# Designing a nanobody against a basic, loop-rich face of a DUF4326 domain-containing protein

The target is a bacterial DUF4326 domain-containing protein, and the binder is a nanobody of 113 residues. The site poses a mixed chemical problem. Several arginines and lysines give it a strong positive charge, which calls for acidic partners. Between them runs a strand edge whose backbone can hydrogen-bond, beside a proline-glycine turn and exposed tryptophans that offer flat, less polar surface. A binder has to satisfy all three without crowding itself off the surface.

Every structure and every outcome below was computed; nothing was measured at the bench, and whether any of these designs binds is unknown.

Target sequence: MTPQRIQRKRTKGWRMPPNTVSVTRPGKWGNPFTGVAAAANFKTWLAGNPVLNIHAGRPPSAEAIRAELAGKNLACWCKVGEPCHGDVLLEVANS

Starting nanobody: QVQLVESGGGLVQPGRSLRLSCAASGYDIEDDNAAWYRQAPGKQRELVASIDNNGSTDYADSVKGRFTISRDNGKNTVYLQMNSLKPEDTAVYYCNVEDPDYWGQGTQVTVSS

Predicted complex (target, then binder):
């Protein structure tokens, strides 16, 4: 019942679980930041940061995140235990 | 090996409509997010519209109300319906799925009197 962060796979036979949104690019919830600090930059950007807004545009509001993602699993390519913007979205959506 | 083939571009007068198609092969795209981008000469490629694995859509402000992204997972295809076309919509249109490395070759759209 608790929404989870799901690791996507390209292995044969793998399918997206029900009640799951892919939060990868090119989708609406993709992380506009790359590199080793991508998840940290995503978190700072959501909290408000004028410098990051120049490069990524304005972040979605917490209200929008809750409205669209609350109660849903969030899928991305990151391995379990790796820093991931999907974990940031999961926390915001369900807080 | 994933292949994406765009089609449906052409030369049209302002105010007319075009429907772009992006047919995928070698991979089922039903679990993937998909998008249309465009690139005009001398400009950077820009996101036009996206559709997620559940069918939820998002649009660039410049095309809201005129363009509609859709998908038919049974045909493994993504569409872009472009209504009320303007000269500013002139560009090569590219489709993209989930991984930035999966792009089509592009289809030219030219809007001119």
């Amino acid at each position: 019942m608790t929404p989870q962060r799901i690791q996507r796979k390209r292995t044969k036979g793998w399918r997206m679980p029900p009640n799951t949104v892919s939060v990868t690019r090119p989708g609406k919830w993709g992380n506009p930041f790359t590199g080793v600090a991508a998840a940290a930059n995503f978190k700072t950007w959501l909290a408000g940061n004028p410098v990051l807004n120049i490069h990524a545009g304005r972040p979605p509001s917490a209200e929008a995140i809750r409205a669209e993602l609350a109660g849903k699993n969030l899928a991305c390519w990151c391995k379990v235990g790796e820093p991931c913007h999907g974990d940031v979205l999961l926390e915001v959506a369900n807080s | 090996q994933v292949q994406l083939v765009e089609s449906g571009g052409g030369l049209v007068q302002p105010g007319r409509s075009l429907r772009l198609s992006c047919a995928a092969s070698g991979y089922d795209i039903e679990d993937d997010n998909a998008a249309w981008y465009r690139q005009a000469p001398g400009k950077q490629r820009e996101l036009v519209a996206s559709i997620d694995n559940n069918g939820s859509t998002d649009y660039a402000d410049s095309v809201k109300g005129r363009f509609t992204i859709s998908r038919d997972n049974g045909k493994n295809t993504v569409y872009l319906q472009m209504n009320s076309l303007k000269p500013e919509d002139t560009a090569v249109y590219y489709c993209n799925v989930e991984d930035p490395d999966y792009w089509g070759q592009g289809t030219q759209v030219t809007v001119s009197s």

Residues are numbered sequentially along each chain, not by an antibody scheme. In the starting model, the binder's first loop, CDR1, set Glu30 and Asp31 against target Arg15, and Asp32 against target Arg8. From CDR3, Glu98 also formed a salt bridge with Arg8. The side chains of Asn33 in CDR1 and of Asn53 and Asn54 in CDR2 hydrogen-bonded to target backbone between Thr20 and Thr24. Binder residues Asn33, Ala35, Tyr37 and Asn96 packed against target Pro26.

Each trial changed the working design, meaning the best one so far.

## Trial 1: Asp28 to Glu

Asp28, in CDR1, lay at the edge of the interface, only just within reach of target Arg15. The change to Glu kept the charge and lengthened the side chain. The variant scored level with the working design, which stayed as it was. Glu28 made no steady contact with the target, so a longer acid probably found nothing to hold here.

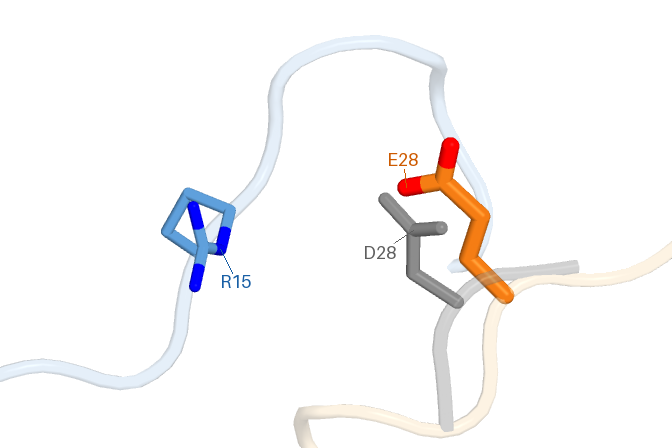
Close-up of Asp28 to Glu near target Arg15, with the old side chain gray, the new one orange and the target's residues blue. Dashes in these pictures mark polar contacts in a single prediction; the description keeps to bonds found in a majority of the models.

## Trial 2: Glu98 to Asp

Glu98, in CDR3, formed a salt bridge with target Arg8 and hydrogen bonds to Ser22, Thr24 and Trp77. The change to Asp shortened the acid. Predicted affinity was about equal, and the working design was retained. Asp98 kept the Arg8 salt bridge and the Trp77 hydrogen bond but lost those to Ser22 and Thr24. The preserved charge may be what mattered most.

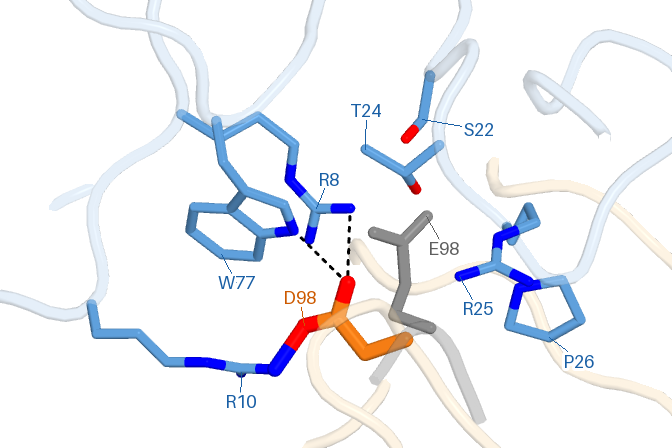
Close-up of Glu98 to Asp among target residues Arg8, Ser22, Thr24 and Trp77.

## Trial 3: Asn33 to Leu, Glu98 to Phe, Tyr102 to Gln

Asn33 hydrogen-bonded to the backbone of target Ser22 and Thr24 and packed on Pro26 and Gly27. Glu98 held Arg8, and Tyr102, also in CDR3, brushed Arg10. The triple variant scored far below the working design and was dropped. The model gave no trustworthy placement for the new side chains, so the loss cannot be divided among them. Leu and Phe can supply neither the hydrogen bonds nor the charge they replaced, a plausible cause.

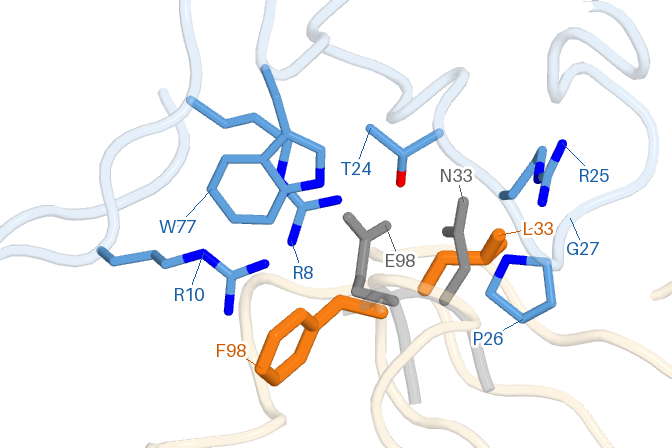
Close-up of Asn33 to Leu and Glu98 to Phe, with target residues Arg8, Thr24, Pro26, Gly27 and Trp77.

## Trial 4: Asp31 to Trp

Asp31, in CDR1, was heavily engaged: its backbone hydrogen-bonded to target Arg8, while its side chain formed a salt bridge with Arg15, hydrogen-bonded to the backbone of Met16 and packed on Met16. With Trp there, the variant was a poorer predicted binder, and the change was not kept. Trp31 retained the backbone hydrogen bond and packed on Arg15 and Met16, but its salt bridge was gone, as was that of neighboring Glu30. Aromatic packing probably did not repay the lost charge pairing.

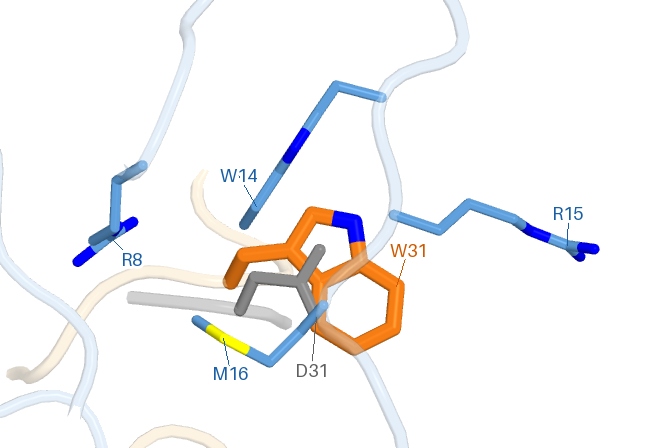
Close-up of Asp31 to Trp beside target residues Arg8, Trp14, Arg15 and Met16.

## Trial 5: Asp32 to Trp, Asn33 to Ser, Val97 to Ile

Asp32 formed a salt bridge with target Arg8, Asn33 hydrogen-bonded to the backbone of Ser22 and Thr24, and Val97 in CDR3 grazed Pro26. Together the three changes were predicted to impair binding severely, and the working design stood. No reliable interface was modelled, so no single change can be blamed. The bulk of Trp in a loop already close to the target is one possible cause.

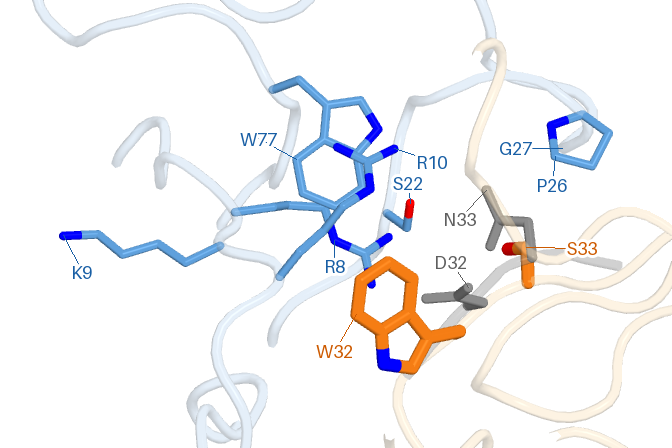
Close-up of Asp32 to Trp and Asn33 to Ser, with target residues Arg8, Ser22, Pro26 and Gly27.

## Trial 6: Asp52 to Asn

Asp52, in CDR2, had only a marginal contact with target Val21. The change to Asn removed its charge at almost constant size. This variant scored above the working design and replaced it. Asn52 hydrogen-bonded to the backbone of Ser22 and Lys28 and packed on Gly27. Nearby, Asn33 added a hydrogen bond to Ser22, while Asn54 exchanged its hydrogen bond to the Thr20 backbone for packing on Val21. A neutral polar side chain may simply suit this spot better than an acid.

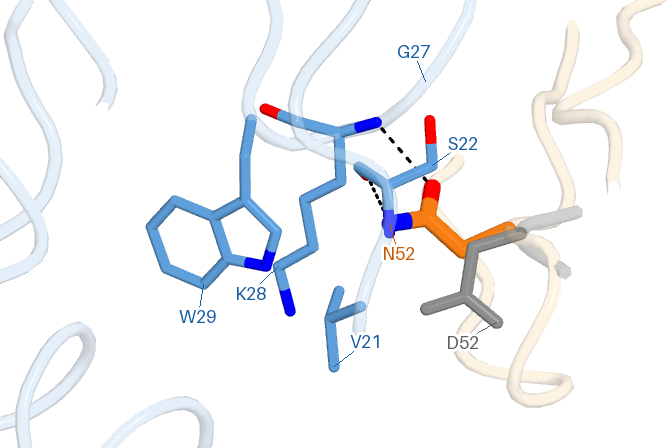
Close-up of Asp52 to Asn among target residues Val21, Ser22, Gly27 and Lys28.

## Trial 7: Ala34 to Val, Pro100 to Thr

Ala34, in CDR1, skimmed target Pro26, and Pro100, in CDR3, skimmed Arg10. The pair of changes was predicted to improve binding, and both were carried forward. Yet Val34 touched Pro26 as lightly as Ala had, and Thr100 had no steady contact. Elsewhere, Glu30 packed on Arg15 and Glu98 hydrogen-bonded to Trp77, while Asn33 lost its packing on Pro26. These shifts do not clearly explain the gain, nor show which change produced it.

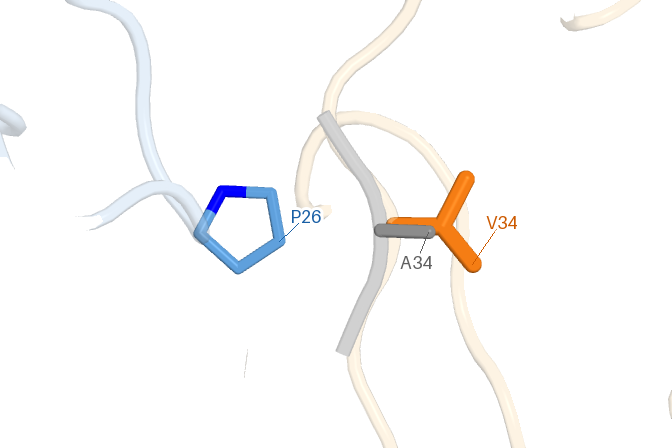
Close-up of Ala34 to Val beside target Pro26.

## Trial 8: Asn52 to His, Asp58 to Glu

Asn52 hydrogen-bonded to the backbone of target Ser22 and Lys28; Asp58, also in CDR2, packed on Lys28. Predicted affinity was far lower with His52 and Glu58, and both were discarded. The modelled complex was too uncertain to yield contacts. Both new side chains are larger than the old, so crowding is possible, but the two effects were not separated.

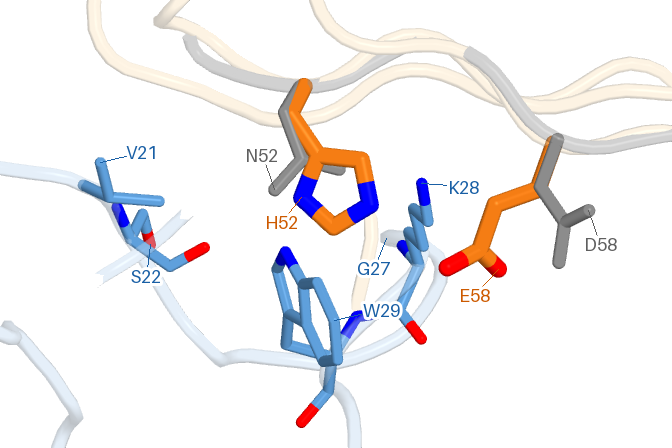
Close-up of Asn52 to His and Asp58 to Glu, laid onto the earlier design's pose, with target residues Ser22, Gly27 and Lys28.

## Trial 9: Asp32 to Thr

Asp32 still formed its salt bridge with target Arg8, as did Glu98. The change to Thr gave a much poorer predicted binder, and Asp32 was kept. Thr32 could not be placed with confidence. It has no charge to offer Arg8, which may have contributed, although Glu98 was still present to pair with that arginine.

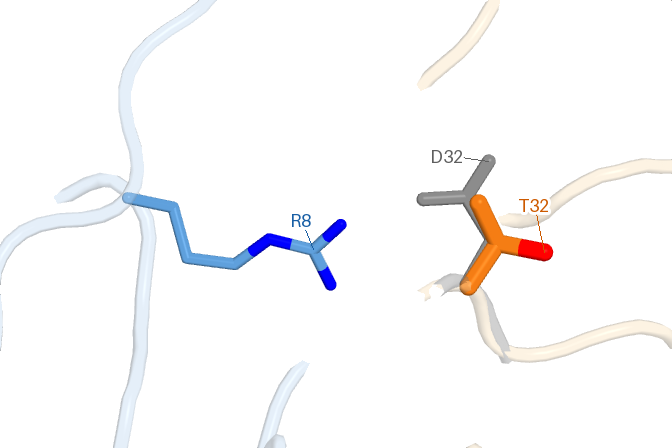
Close-up of Asp32 to Thr, laid onto the earlier design's pose, near target Arg8.

## Trial 10: Asp31 to Asn, Asn53 to Gly

Asp31 retained its full set of contacts with target Arg8, Arg15 and Met16. Asn53, in CDR2, hydrogen-bonded to the backbone of Thr20 and Ser22 and packed on Val21 and Ser22. The double variant scored far below the working design and went no further. Its binding pose was unresolved. Asn31 lacks the charge for Arg15 and Gly53 has no side chain to reach the strand, so either change, or both, could be responsible.

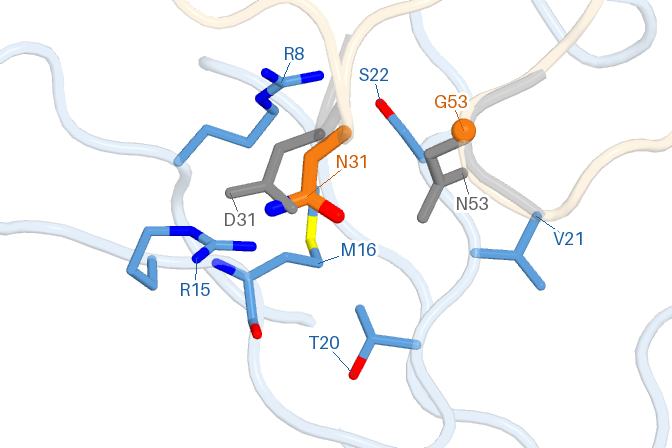
Close-up of Asp31 to Asn and Asn53 to Gly, laid onto the earlier design's pose, with target residues Arg15, Met16, Thr20 and Ser22.

## Trial 11: Asp58 to Ser, Asp99 to Glu

Asp58 packed on target Lys28, and Asp99, in CDR3, packed on Arg25 and Pro26. With Ser58 and Glu99, the variant was an equivalent predicted binder, so neither change was adopted. Ser58 still packed on Lys28; Glu99 kept both of its contacts and added a salt bridge with Arg25. That new charge pair may have offset the acid lost at position 58.

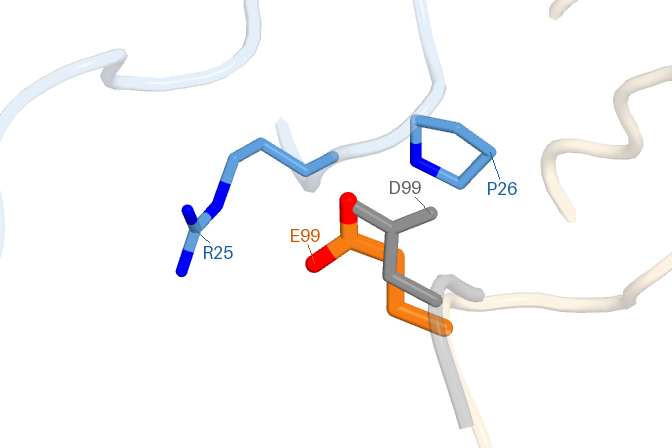
Close-up of Asp99 to Glu beside target residues Arg25 and Pro26.

## Trial 12: Ser50 to Phe, Asp99 to Tyr

Ser50, in CDR2, hydrogen-bonded to the backbone of target Pro26, while Asp99 packed on Arg25 and Pro26. The two aromatic replacements were predicted to impair binding greatly, and the working design was left alone. The model did not settle on a dependable interface. Phe50 is much larger than Ser and cannot make its hydrogen bond, a likely problem, though Tyr99 may have contributed too.

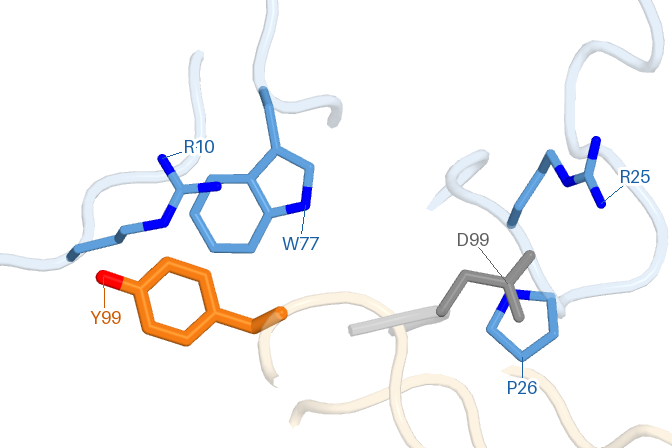
Close-up of Asp99 to Tyr, laid onto the earlier design's pose, with target residues Arg10, Arg25, Pro26 and Trp77.

## Trial 13: Asn52 to Ser, Thr57 to Tyr

Asn52 hydrogen-bonded to the backbone of target Ser22 and Lys28, and Thr57, in CDR2, lightly touched Lys28. Predicted affinity was essentially unchanged by the pair, which was not taken up. Ser52 only grazed Ser22, Gly27 and Lys28, and Tyr57 touched Lys28 no more firmly than Thr had. Asn52's hydrogen bonds therefore may not be essential, provided the residue stays small, neutral and polar.

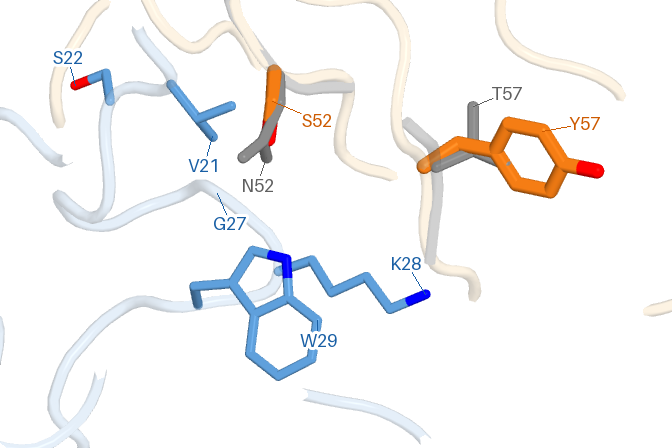
Close-up of Asn52 to Ser and Thr57 to Tyr, with target residues Ser22, Gly27 and Lys28.

## Trial 14: Asn53 to Trp, Glu98 to Met

Asn53 hydrogen-bonded to the backbone of target Thr20 and Ser22. Glu98 held Arg8 by a salt bridge, hydrogen-bonded to Thr24 and Trp77, and packed on Trp77. The double variant scored far below the working design and was rejected. No firm pose emerged. Trp53 may be too bulky beside the strand, and Met98 cannot pair with Arg8, but their shares remain unknown.

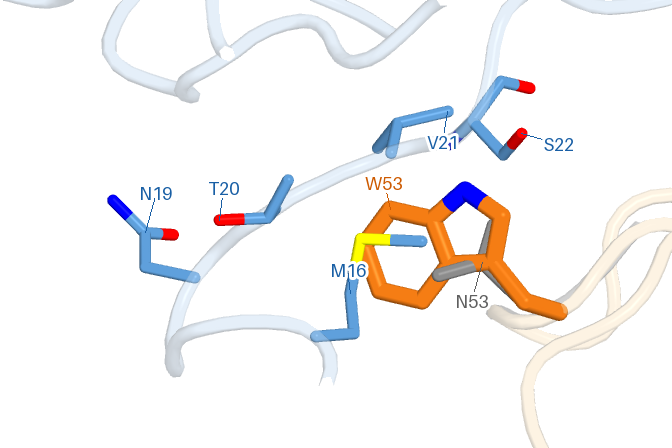
Close-up of Asn53 to Trp, laid onto the earlier design's pose, with target residues Asn19, Thr20, Val21 and Ser22.

## Trial 15: Asn33 to His, Asn53 to Val, Glu98 to Phe

Asn33 and Asn53 were both hydrogen-bonded to target strand backbone, Asn33 also to the Thr24 side chain, and Glu98 was bound to Arg8. All three replaced together made a far poorer predicted binder, and none was retained. The new contacts could not be modelled confidently. Val53 and Phe98 cannot replace the polar and charged contacts they removed, which probably hurt, while the effect of His33 is unclear.

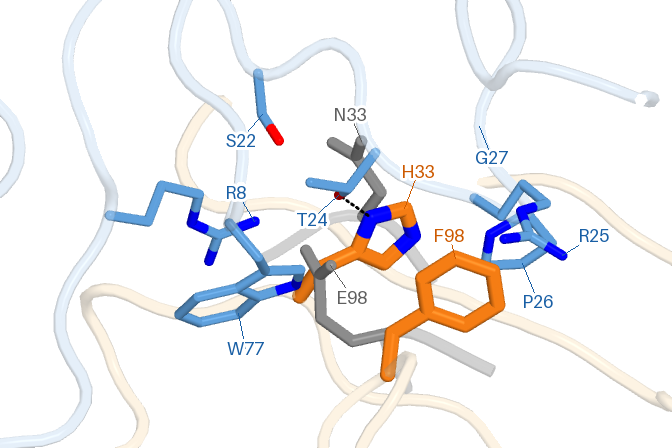
Close-up of Asn33 to His and Glu98 to Phe, with target residues Arg8, Ser22, Thr24 and Trp77.

## Trial 16: Asn33 to Leu

Asn33 hydrogen-bonded to the backbone of target Ser22 and Thr24 and to the Thr24 side chain, and packed on Gly27. Changed to Leu on its own, it gave lower predicted affinity, and Asn was kept. Leu33 packed on Pro26 and Gly27, and Tyr37 and Leu47 joined it against Pro26. The extra nonpolar contact probably did not make up for the lost hydrogen bonds.

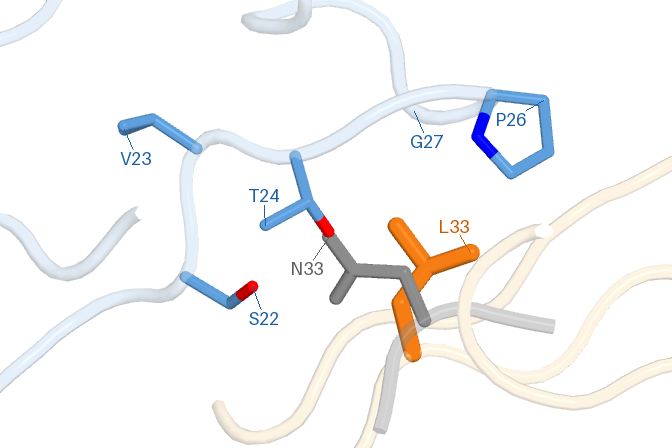
Close-up of Asn33 to Leu among target residues Ser22, Thr24, Pro26 and Gly27.

## Trial 17: Asp32 to Thr, Asn54 to Phe, Glu98 to Asp

Asp32 and Glu98 both formed salt bridges with target Arg8, and Asn54, in CDR2, packed on Val21. The triple variant scored above the working design and became the new one. Phe54 packed on Asn19, Val21 and Lys72, Asp98 kept its Arg8 salt bridge, and Thr32 barely reached Arg8. Asn33 also gained a hydrogen bond to the Pro26 backbone. Thr32 had done badly alone and Asp98 had been neutral in the starting design, so Phe54's broader packing is a reasonable but untested explanation.

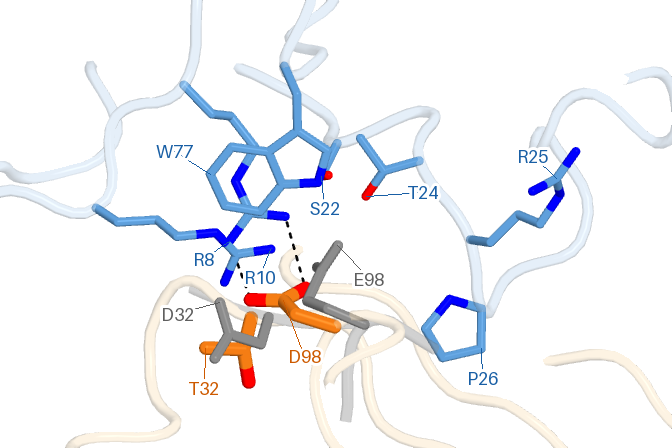
Close-up of Asp32 to Thr and Glu98 to Asp, with target residues Arg8, Ser22, Thr24 and Trp77.

## Trial 18: Asp31 to Asn, Asn52 to Ser, Asn53 to Arg

Asp31 held target Arg15 and Met16, Asn52 lightly touched Val21, Ser22, Trp29 and Glu68, and Asn53 hydrogen-bonded to the backbone of Thr20 and Ser22. The combination was predicted to impair binding severely, and the working design was unchanged. No credible placement was obtained. Losing an acid and adding Arg on a strongly basic surface probably worked against attraction, though the changes were not tested singly.

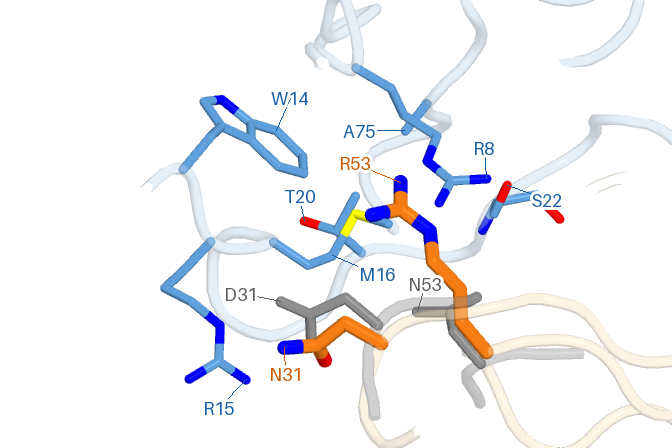
Close-up of Asp31 to Asn and Asn53 to Arg, laid onto the earlier design's pose, with target residues Arg15, Met16, Thr20 and Ser22.

## The final design

The best design overall was the one from trial 17. It differs from the start by Asp32 to Thr, Ala34 to Val, Asp52 to Asn, Asn54 to Phe, Glu98 to Asp and Pro100 to Thr, and it scored far above the start, with a confidently predicted interface.

Final nanobody: QVQLVESGGGLVQPGRSLRLSCAASGYDIEDTNVAWYRQAPGKQRELVASINNFGSTDYADSVKGRFTISRDNGKNTVYLQMNSLKPEDTAVYYCNVDDTDYWGQGTQVTVSS

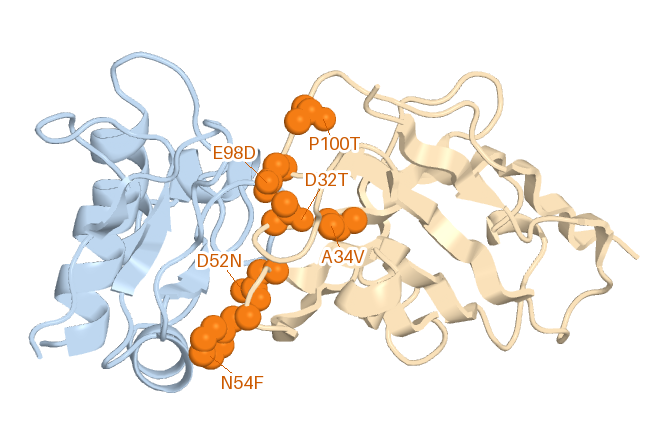
The whole final complex, with the target pale blue, the binder pale orange and the side chains that differ from the start shown as orange spheres.

## What this target wants from a binder

The predictions favor acids placed precisely against the target's arginines. Asp31 is the clearest case: Trp there was worse on its own, and Asn appeared only in failed combinations. Glu30, never varied, also pairs with Arg15. At position 98 either Asp or Glu serves Arg8, whereas Met and Phe appeared only in failures, always alongside other changes. Position 32 depends on context: Thr failed alone but was accepted together with Phe54 and Asp98.

Along the strand and the Pro26 turn, the predictions favor small polar side chains that hydrogen-bond to backbone. Asn33 is supported by the single change to Leu. Asn53 is supported less directly, since Gly, Trp, Val and Arg all failed there in company. Position 52 favored neutral Asn over Asp, and Ser did as well when paired with Tyr57. Ser50 is best left small, as far as one failed pair can show.

An aromatic at position 54, over Asn19, Val21 and Lys72, looks promising, but testing Phe54 alone would settle its role. Positions 28, 58 and 99 tolerated some modest changes, and the benefit of Val34 with Thr100 remains unexplained.

What the predictions advise against is giving up the acid at 31, trading Asn33 for a greasy side chain, and, more tentatively, putting bulk or positive charge at 53 or an uncharged residue at 98.